# Side-chain replacements in an antibody Fv against a Papyrusvirus minor tail protein

The starting design was an antibody Fv, modelled with both its heavy chain (HC) and light chain (LC) resting on the Papyrusvirus minor tail protein.

Target: MPKRRVTTAKQRAASKRNLEKARKAKRKGMPEGKMVTRYRHLPEAYGKDVDKTGVFRPNGSNKIHLTNKAKGSLARMLVVGDAATFAVRVNRHKLRKDPTPLSDKGEKWSWVRPKDLAGVKIRRAR

Starting design: VH: QVQLVQSGAEVKKPGASVKVSCKASGYTFDDSNDNWVRQAPGQGLEWMGEIDFDGDEKYYDEKFQGRVTMTRDTSISTAYMELSRLRSDDTAVYYCARAYSIPDIITFYWGQGTTVTVSS VL: DIQMTQSPSFLSASVGDRVTITCRASQSVYNELAWYQQKPEKAPKRLIYKASILDSGVPSRFSGSGSGTEFTLTISSLQPEDFATYYCQQLFNYPITFGQGTKLEIK

Folding the sequences together gives this model.
């Protein structure tokens, strides 16, 4: 029986003293209410699980990666066969930029913690 | 490119503890997670656990609960795994594997391994 | 926990043969599966991620297929340098788990 599962992952800030601290302070100073749409692309079978549960499952990283592209995303090219694309509306202040180089320069990647999507409607984008 | 360098080989007696270090060079991802995987002679890969990017969450395989402690010092890009109450069947090569989550892909970058020999 | 079971555990084949190694997950991992090659006294090297996508620099004779609970790694024309042990790894959920390995020997 596993005893140590998730403890404080949902509450974590990224880095103690660098970009995340600066981004957090910057996000706190901005007005509430700027919502943006972001997308997640999954295999269709996995998408059916999301339809049923209403949540994205962490894939061993405690991060939910989101792209700004509904179509033409590199993430969709990682899905063999039928794909499910989901849209989420998130406060832009919750988005953390991917610190690694993106594989497609015209595509913006961000991530959120699973808890940042608590109460957020996750719907198919078609 | 991340390069991971582990501490040197250790010879220990049953009942002792060992602490293996894993230092990243080149550059550091603030959002990386450190995994530890061991391999006994002639055996397969055995995942031991993971410590998340800020050290707040730790996931240990049930087999190692109560004997393993994983820690990080992000200021020097170094992860540590300590295994206590060593037994002869803890003889193995211990790998650190730093997990980078590039959008929708989890990639492990592996250290060179640290041989720990437990014998009386 | 998600158990990963490989078959066969041991495989002997000749250069030029087509070989197939299978991996079964105890529950669906969708496409969150990787294949690794490990040579003696070396760290594992990833060959395939997302079940079917070849990693950079991996020869095209390697291919992966499957989704859900059943996966295969295929080497279309076995080469002498392919003598190694092969592992599947699921990355869907904690704990992260590996198959027990398939040792491939060349006759």
């Amino acid at each position: 029986m596993p005893k140590r599962r998730v403890t404080t992952a949902k509450q974590r800030a990224a880095s103690k003293r660098n970009l995340e601290k600066a981004r957090k302070a910057k996000r706190k100073g901005m007005p509430e209410g700027k919502m943006v749409t972001r997308y997640r692309h999954l295999p269709e079978a996995y998408g059916k699980d999301v339809d049923k549960t209403g949540v994205f499952r962490p894939n061993g990283s405690n991060k939910i990666h989101l792209t700004n592209k509904a179509k033409g995303s590199l993430a969709r090219m990682l899905v063999v066969g039928d794909a499910a694309t989901f849209a989420v509306r998130v406060n832009r202040h919750k988005l953390r930029k991917d610190p690694t180089p993106l594989s497609d320069k015209g595509e913006k990647w961000s991530w959120v913690r699973p808890k940042d999507l608590a109460g957020v409607k996750i719907r198919r984008a078609r | 490119q991340v390069q991971l360098v582990q501490s040197g080989a250790e010879v220990k007696k049953p009942g002792a503890s060992v602490k293996v270090s894993c230092k990243a060079s080149g550059y550091t991802f603030d959002d990386s997670n450190d995994n530890w995987v061991r391999q006994a002679p002639g055996q397969g890969l055995e995942w031991m656990g993971e410590i998340d990017f800020d050290g707040d969450e730790k996931y240990y395989d049930e087999k190692f609960q109560g004997r393993v402690t994983m820690t990080r010092d992000t200021s020097i890009s170094t992860a540590y795994m300590e295994l206590s109450r060593l037994r002869s069947d803890d003889t193995a090569v211990y790998y650190c594997a730093r997990a980078y989550s590039i959008p929708d892909i989890i990639t492990f970058y592996w250290g060179q391994g640290t041989t720990v020999t437990v014998s009386s | 926990d998600i158990q990963m079971t490989q078959s066969p555990s041991f495989l002997s084949a000749s250069v030029g043969d087509r070989v197939t190694i299978t991996c079964r997950a105890s529950q669906s991992v969708y496409n969150e599966l990787a294949w690794y090659q490990q040579k003696p006294e070396k760290a594992p090297k990833r060959l395939i991620y997302k079940a079917s996508i070849l990693d950079s620099g991996v020869p095209s004779r390697f291919s992966g297929s499957g989704s859900g609970t059943e996966f295969t790694l295929t080497i279309s024309s076995l080469q002498p340098e392919d003598f190694a042990t092969y592992y599947c790894q699921q990355l869907f959920n904690y704990p992260i788990t590996f198959g027990q390995g398939t040792k491939l020997e060349i006759k």

Numbering is sequential along each chain, and residues without HC or LC belong to the target.

In the third heavy-chain loop, HC Pro103 lay against His65, Asp98 and Trp109, HC Asp104 paired with Arg40, and HC Ile106 covered the Asn59–Ser61 loop. HC Asp31 paired with Lys63, while LC Tyr30 and LC Phe92 met the helix bearing Tyr46.

All structures were computed, and changes in binding reflect a model's assessment of each interface, not measurements. Each mutant was built on the best design so far, the working design, and its replacements were kept only where stated.

## HC Ile106 to Arg and LC Phe92 to Gln

HC Ile106 had touched Asn59, Gly60 and Ser61, and LC Phe92 had touched Tyr46 and Arg57. The mutant's predicted binding fell far short of the working design's. It could not be placed reliably; either loss of a hydrophobic side chain may have been responsible.

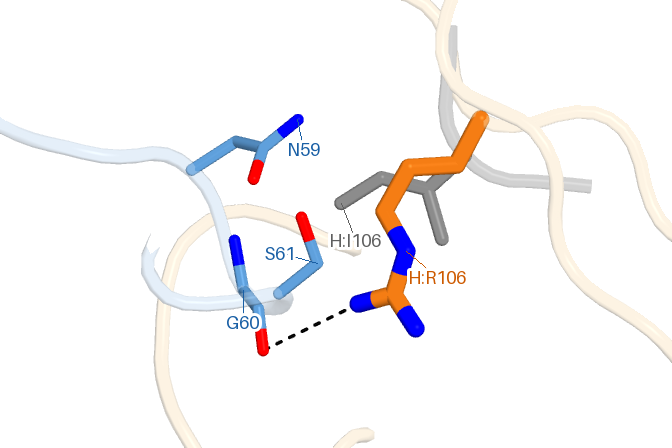
HC Ile106 to Arg, with the old side chain gray, the new one orange, and target Asn59, Gly60 and Ser61 blue. Dashes in these pictures mark polar contacts in a single prediction; some don't hold up in repeat predictions, and the text doesn't count them.

## HC Asp104 to Gly

The aspartate had formed a salt bridge with Arg40. Its removal hurt predicted binding severely. No dependable arrangement emerged, suggesting that this version of the loop needed the charge pair or tolerated glycine's flexibility poorly.

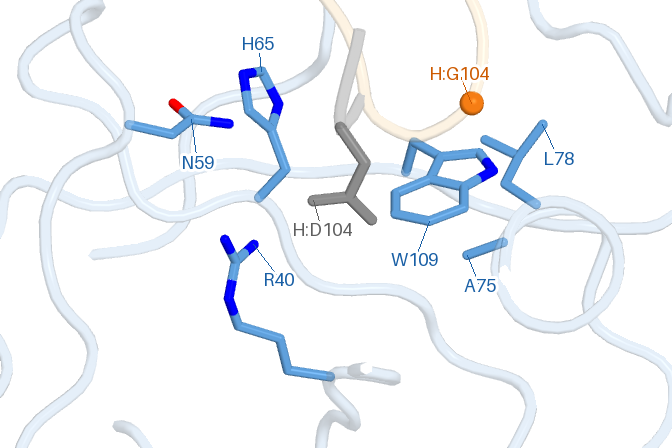
HC Asp104 to Gly, overlaid on the earlier pose, near Arg40 and His65.

## HC Ser101 to Thr and LC Tyr30 to Thr

HC Ser101 had hydrogen-bonded to His65, while LC Tyr30 lay across Ala45, Tyr46 and Asp49. The pair greatly weakened modelled binding and left the geometry uncertain. Threonine may have covered the helix poorly or crowded His65, but the effects were not separated.

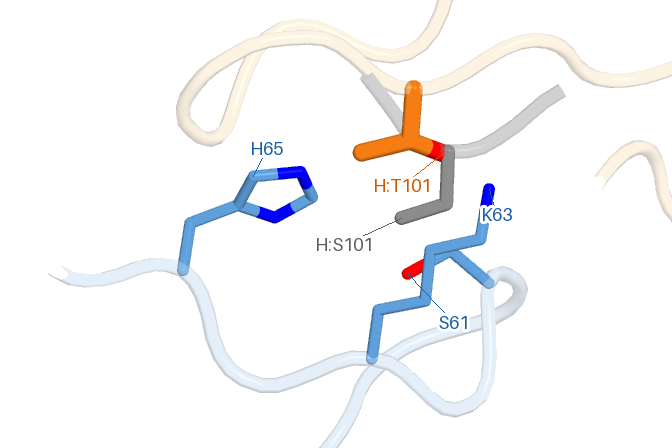
HC Ser101 to Thr beside Ser61, Lys63 and His65.

## HC Glu57 to Arg

The glutamate had only grazed Asn62. Predicted binding was judged essentially unchanged. Arginine settled against Asn62 as the Fv shifted, so charge here apparently mattered little in this arrangement.

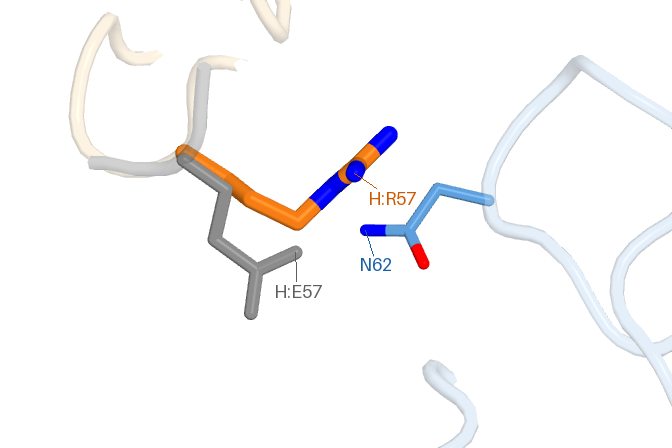
HC Glu57 to Arg beside Asn62, with the old binder overlaid on the new pose.

## HC Asp52 to Glu and LC Asn31 to Val

HC Asp52 had lacked a consistent partner, whereas LC Asn31 touched Pro43. With both replacements installed, the Fv was expected to be a far inferior binder. Its placement was unresolved, and neither the longer acid nor the branched valine could be singled out.

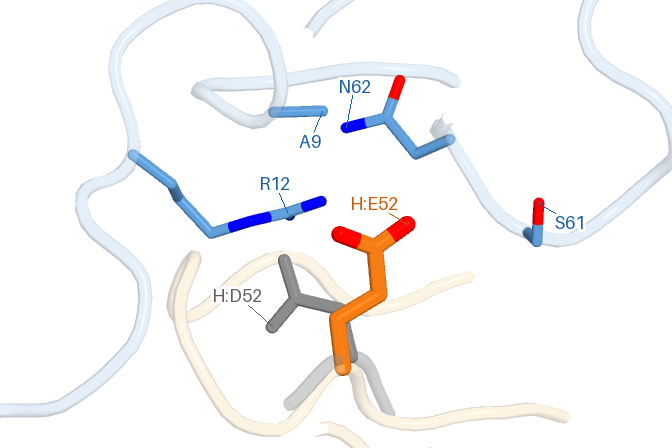
HC Asp52 to Glu, overlaid on the earlier pose, near Arg12, Ser61 and Asn62.

## HC Phe53 to Leu

The phenylalanine had rested on Trp111. The mutant underperformed the working design in predicted binding. Its contacts were uncertain, but a flat aromatic ring plausibly suited tryptophan better than branched leucine did.

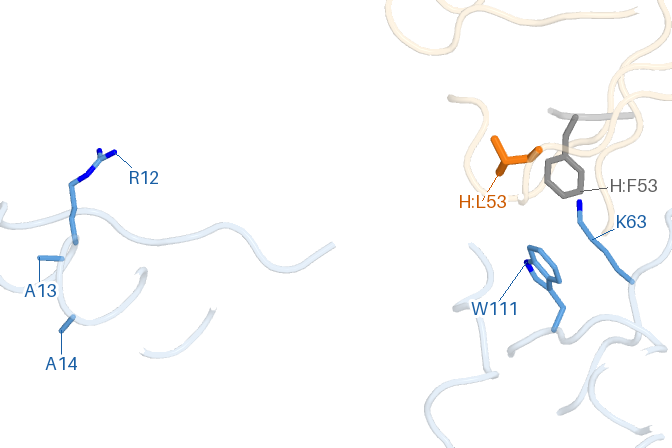
HC Phe53 to Leu near Lys63 and Trp111.

## LC Leu91 to Arg

The leucine had brushed Asn59 and Gly60. Arginine hurt computed binding badly, and no convincing complex formed. A long, positive side chain may have been hard to accommodate against this basic target.

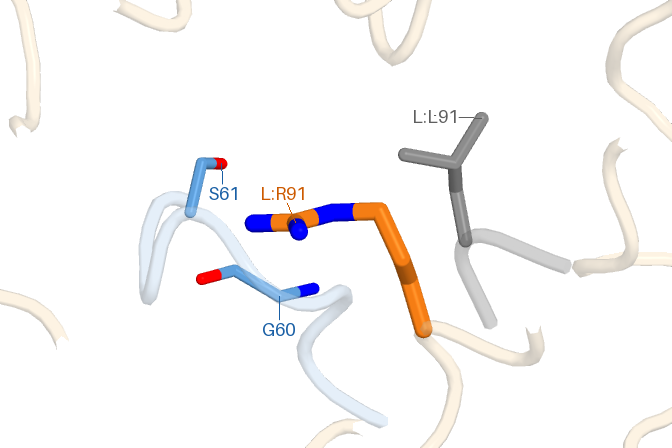
LC Leu91 to Arg beside Gly60 and Ser61.

## HC Phe108 to Tyr

The phenylalanine had made no persistent target contact. Adding a hydroxyl improved predicted binding, and the replacement entered the working design. Tyrosine made no lasting contact either, so the contacts did not explain the gain.

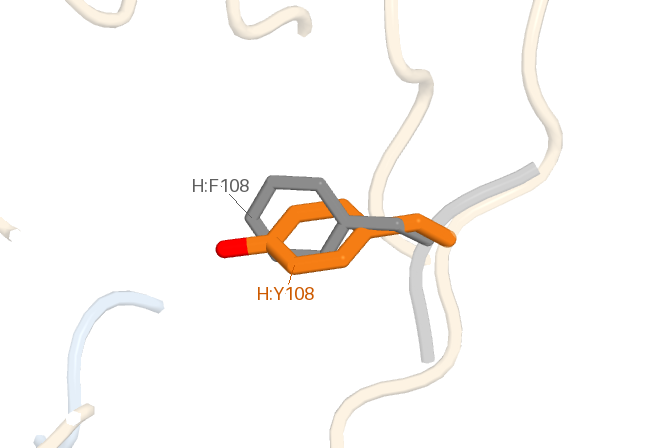
HC Phe108 to Tyr, with the old binder overlaid on the new pose and no target residue close enough to draw.

## LC Phe92 to Glu

The ring had lain against Tyr46 and Arg57. The computed verdict was weaker binding. Glutamate formed a salt bridge with Arg57, and in the shifted complex LC Tyr30 gained a hydrogen bond to Asp49 while LC Tyr94 left Pro58. The polar gains apparently did not repay the lost aromatic packing.

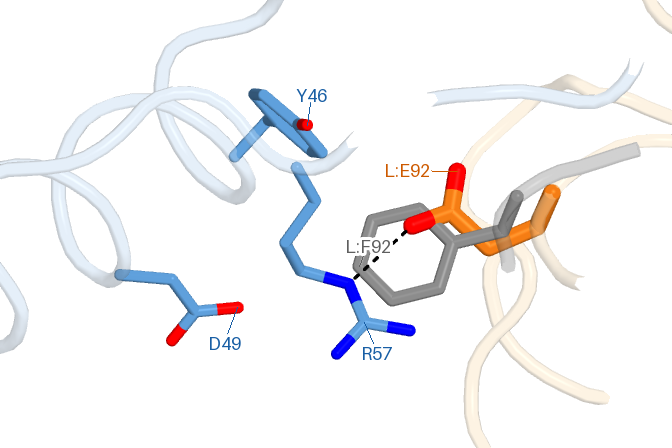
LC Phe92 to Glu beside Tyr46, Asp49 and Arg57.

## HC Ile102 to Val and LC Leu91 to Tyr

HC Ile102 had touched Thr100, and LC Leu91 had skimmed Asn59 and Gly60. Carrying both replacements, the Fv was predicted to bind much more poorly. Its position was ill defined. Tyrosine, like arginine, may have been too large to replace LC Leu91, although valine could also have contributed.

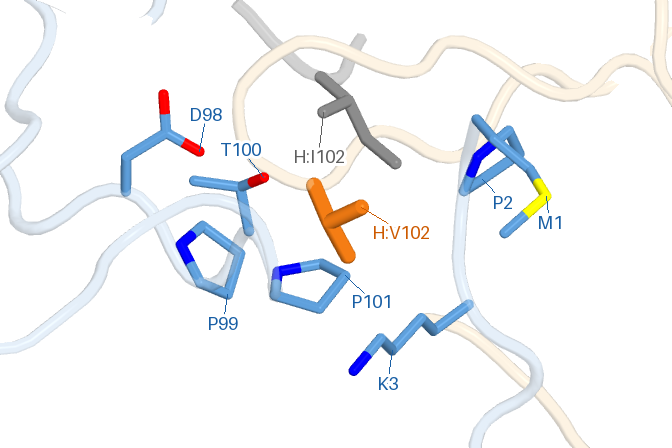
HC Ile102 to Val, overlaid on the earlier pose, near Asp98, Pro99 and Thr100.

## HC Pro103 to Ala

In the working design, the proline touched His65, Asp98, Thr100 and Trp109. The mutant outperformed that design in predicted binding and succeeded it.

Alanine stayed against Trp109 and made a backbone hydrogen bond to Asp98. As the Fv shifted, HC Phe53 reached Lys63, HC Ile102 reached Pro99 and HC Asp104 reached His65, while HC Asp52 lost its salt bridge to Arg113 and LC Tyr94 left Pro58. Proline restricts the backbone and lacks an amide hydrogen, so its removal probably helped the loop engage Asp98.

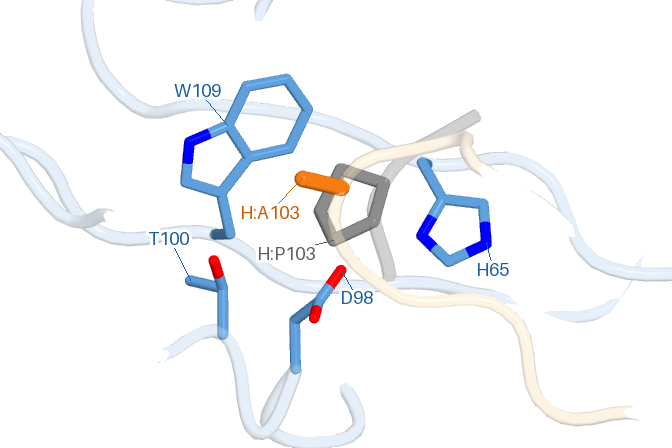
HC Pro103 to Ala near His65, Asp98 and Trp109, with the old binder overlaid on the new pose.

## HC Ile106 to Ser

The isoleucine still covered Asn59, Gly60 and Ser61. Serine hurt predicted binding greatly and held no stable contact. The Fv moved, gaining interactions that included a salt bridge from HC Asp52 to Arg113, but separating HC Phe53 from Lys63 and HC Tyr59 from Asn62. Isoleucine's nonpolar shape seemed important for seating the target loop.

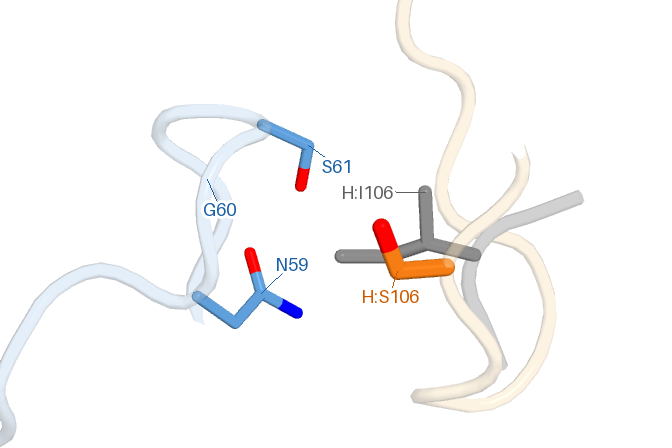
HC Ile106 to Ser near Asn59, Gly60 and Ser61.

## HC Tyr59 to Gln

The tyrosine had leaned on Asn62 and hydrogen-bonded to it. The replacement had no appreciable effect on modelled binding. Glutamine disengaged and LC Asn31 left Pro43, but the shifted complex paired HC Glu57 with Lys115 and returned LC Tyr94 to Pro58, perhaps offsetting the losses.

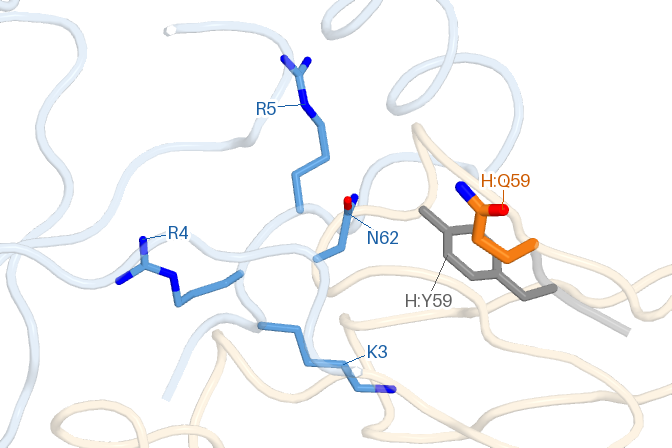
HC Tyr59 to Gln near Lys3, Arg4, Arg5 and Asn62.

## HC Ser32 to Ala and HC Asp104 to Gly

HC Ser32 had no regular partner, while HC Asp104 paired with Arg40 and touched His65. Predicted binding was judged improved, and both replacements joined the working design.

Alanine just reached Lys63, and the glycine backbone hydrogen-bonded to Asp98. The repositioned Fv gained salt bridges from HC Asp31 to Arg96, HC Asp52 to Arg113 and HC Glu57 to Lys115. Meanwhile, HC Phe53 left Lys63, HC Ile102 left Pro99 and HC Ile106 left Asn59.

The same glycine had been strongly unfavorable in the starting design. Neighboring HC Ala103 may have made its flexibility useful, although HC Ala32 or HC Tyr108 could also account for the difference.

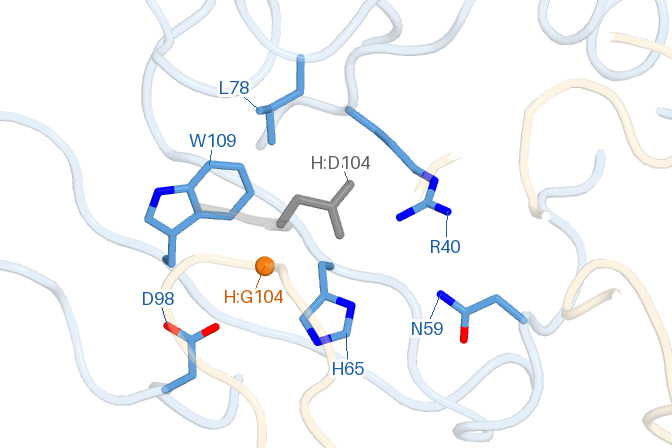
HC Asp104 to Gly near Arg40, His65 and Asp98.

## HC Glu57 to Gln and HC Ile106 to Tyr

HC Glu57 now hydrogen-bonded to Asn62 and paired with Lys115, while HC Ile106 touched Ser61 and His65. With these replacements in place, the Fv was expected to bind far less well. No trustworthy placement emerged; lost charge, added bulk or both may have been responsible.

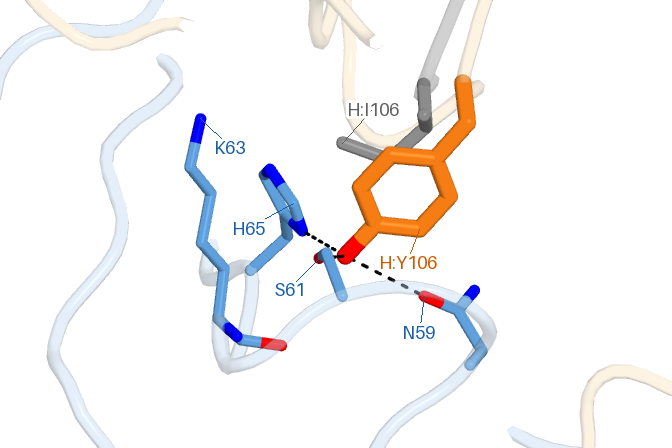
HC Ile106 to Tyr near Ser61, Lys63 and His65.

## HC Ile106 to His and LC Phe92 to Asp

HC Ile106 had rested on Ser61 and His65, and LC Phe92 on Tyr46 and Arg57. The mutant trailed the working design by a wide margin in predicted binding. Its contacts could not be assigned, but the result agreed with the earlier single polar replacements at both positions.

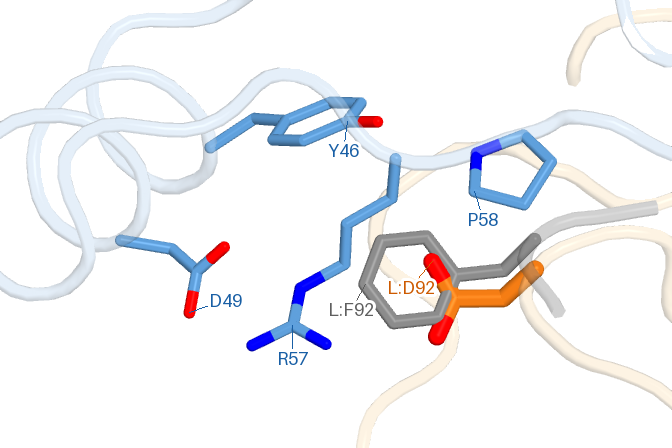
LC Phe92 to Asp, overlaid on the earlier pose, near Tyr46 and Arg57.

## The final design and the target's preferences

The best design combined HC Ser32 to Ala, HC Pro103 to Ala, HC Asp104 to Gly and HC Phe108 to Tyr. Its predicted binding was far better than the starting design's, with moderate confidence in the interface.

Final design: VH: QVQLVQSGAEVKKPGASVKVSCKASGYTFDDANDNWVRQAPGQGLEWMGEIDFDGDEKYYDEKFQGRVTMTRDTSISTAYMELSRLRSDDTAVYYCARAYSIAGIITYYWGQGTTVTVSS VL: DIQMTQSPSFLSASVGDRVTITCRASQSVYNELAWYQQKPEKAPKRLIYKASILDSGVPSRFSGSGSGTEFTLTISSLQPEDFATYYCQQLFNYPITFGQGTKLEIK

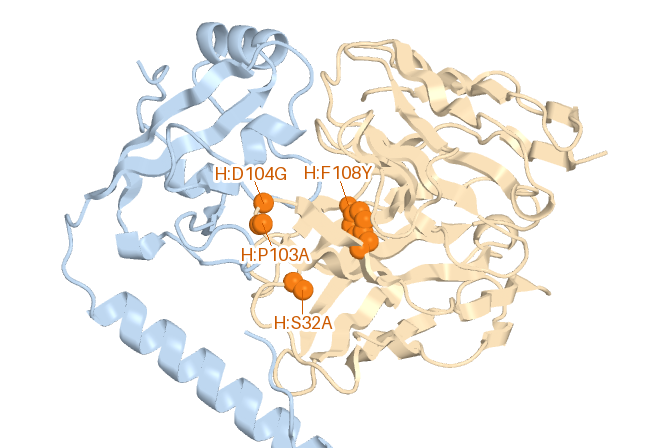
The final complex, with the target pale blue, the binder pale orange and the replaced side chains as orange spheres.

The predictions favored branched, nonpolar HC Ile106 against Ser61 and His65, and aromatic rings at HC Phe53 against Trp111 and LC Phe92 against Tyr46 and Arg57. LC Tyr30 also covered the helix, though it was never tested alone. Acidic HC Asp31, HC Asp52, HC Asp54, HC Asp56 and HC Glu57 complemented the basic patch of Arg96, Arg113 and Lys115. Small HC Ala103 and HC Gly104 offered their backbones to Asp98, although glycine was favored only alongside the other retained replacements. HC Tyr108 helped without a lasting target contact.

The predictions argued against polar replacements for HC Ile106 or LC Phe92, even for a new salt bridge, against losing the HC Phe53 ring, and probably against enlarging LC Leu91.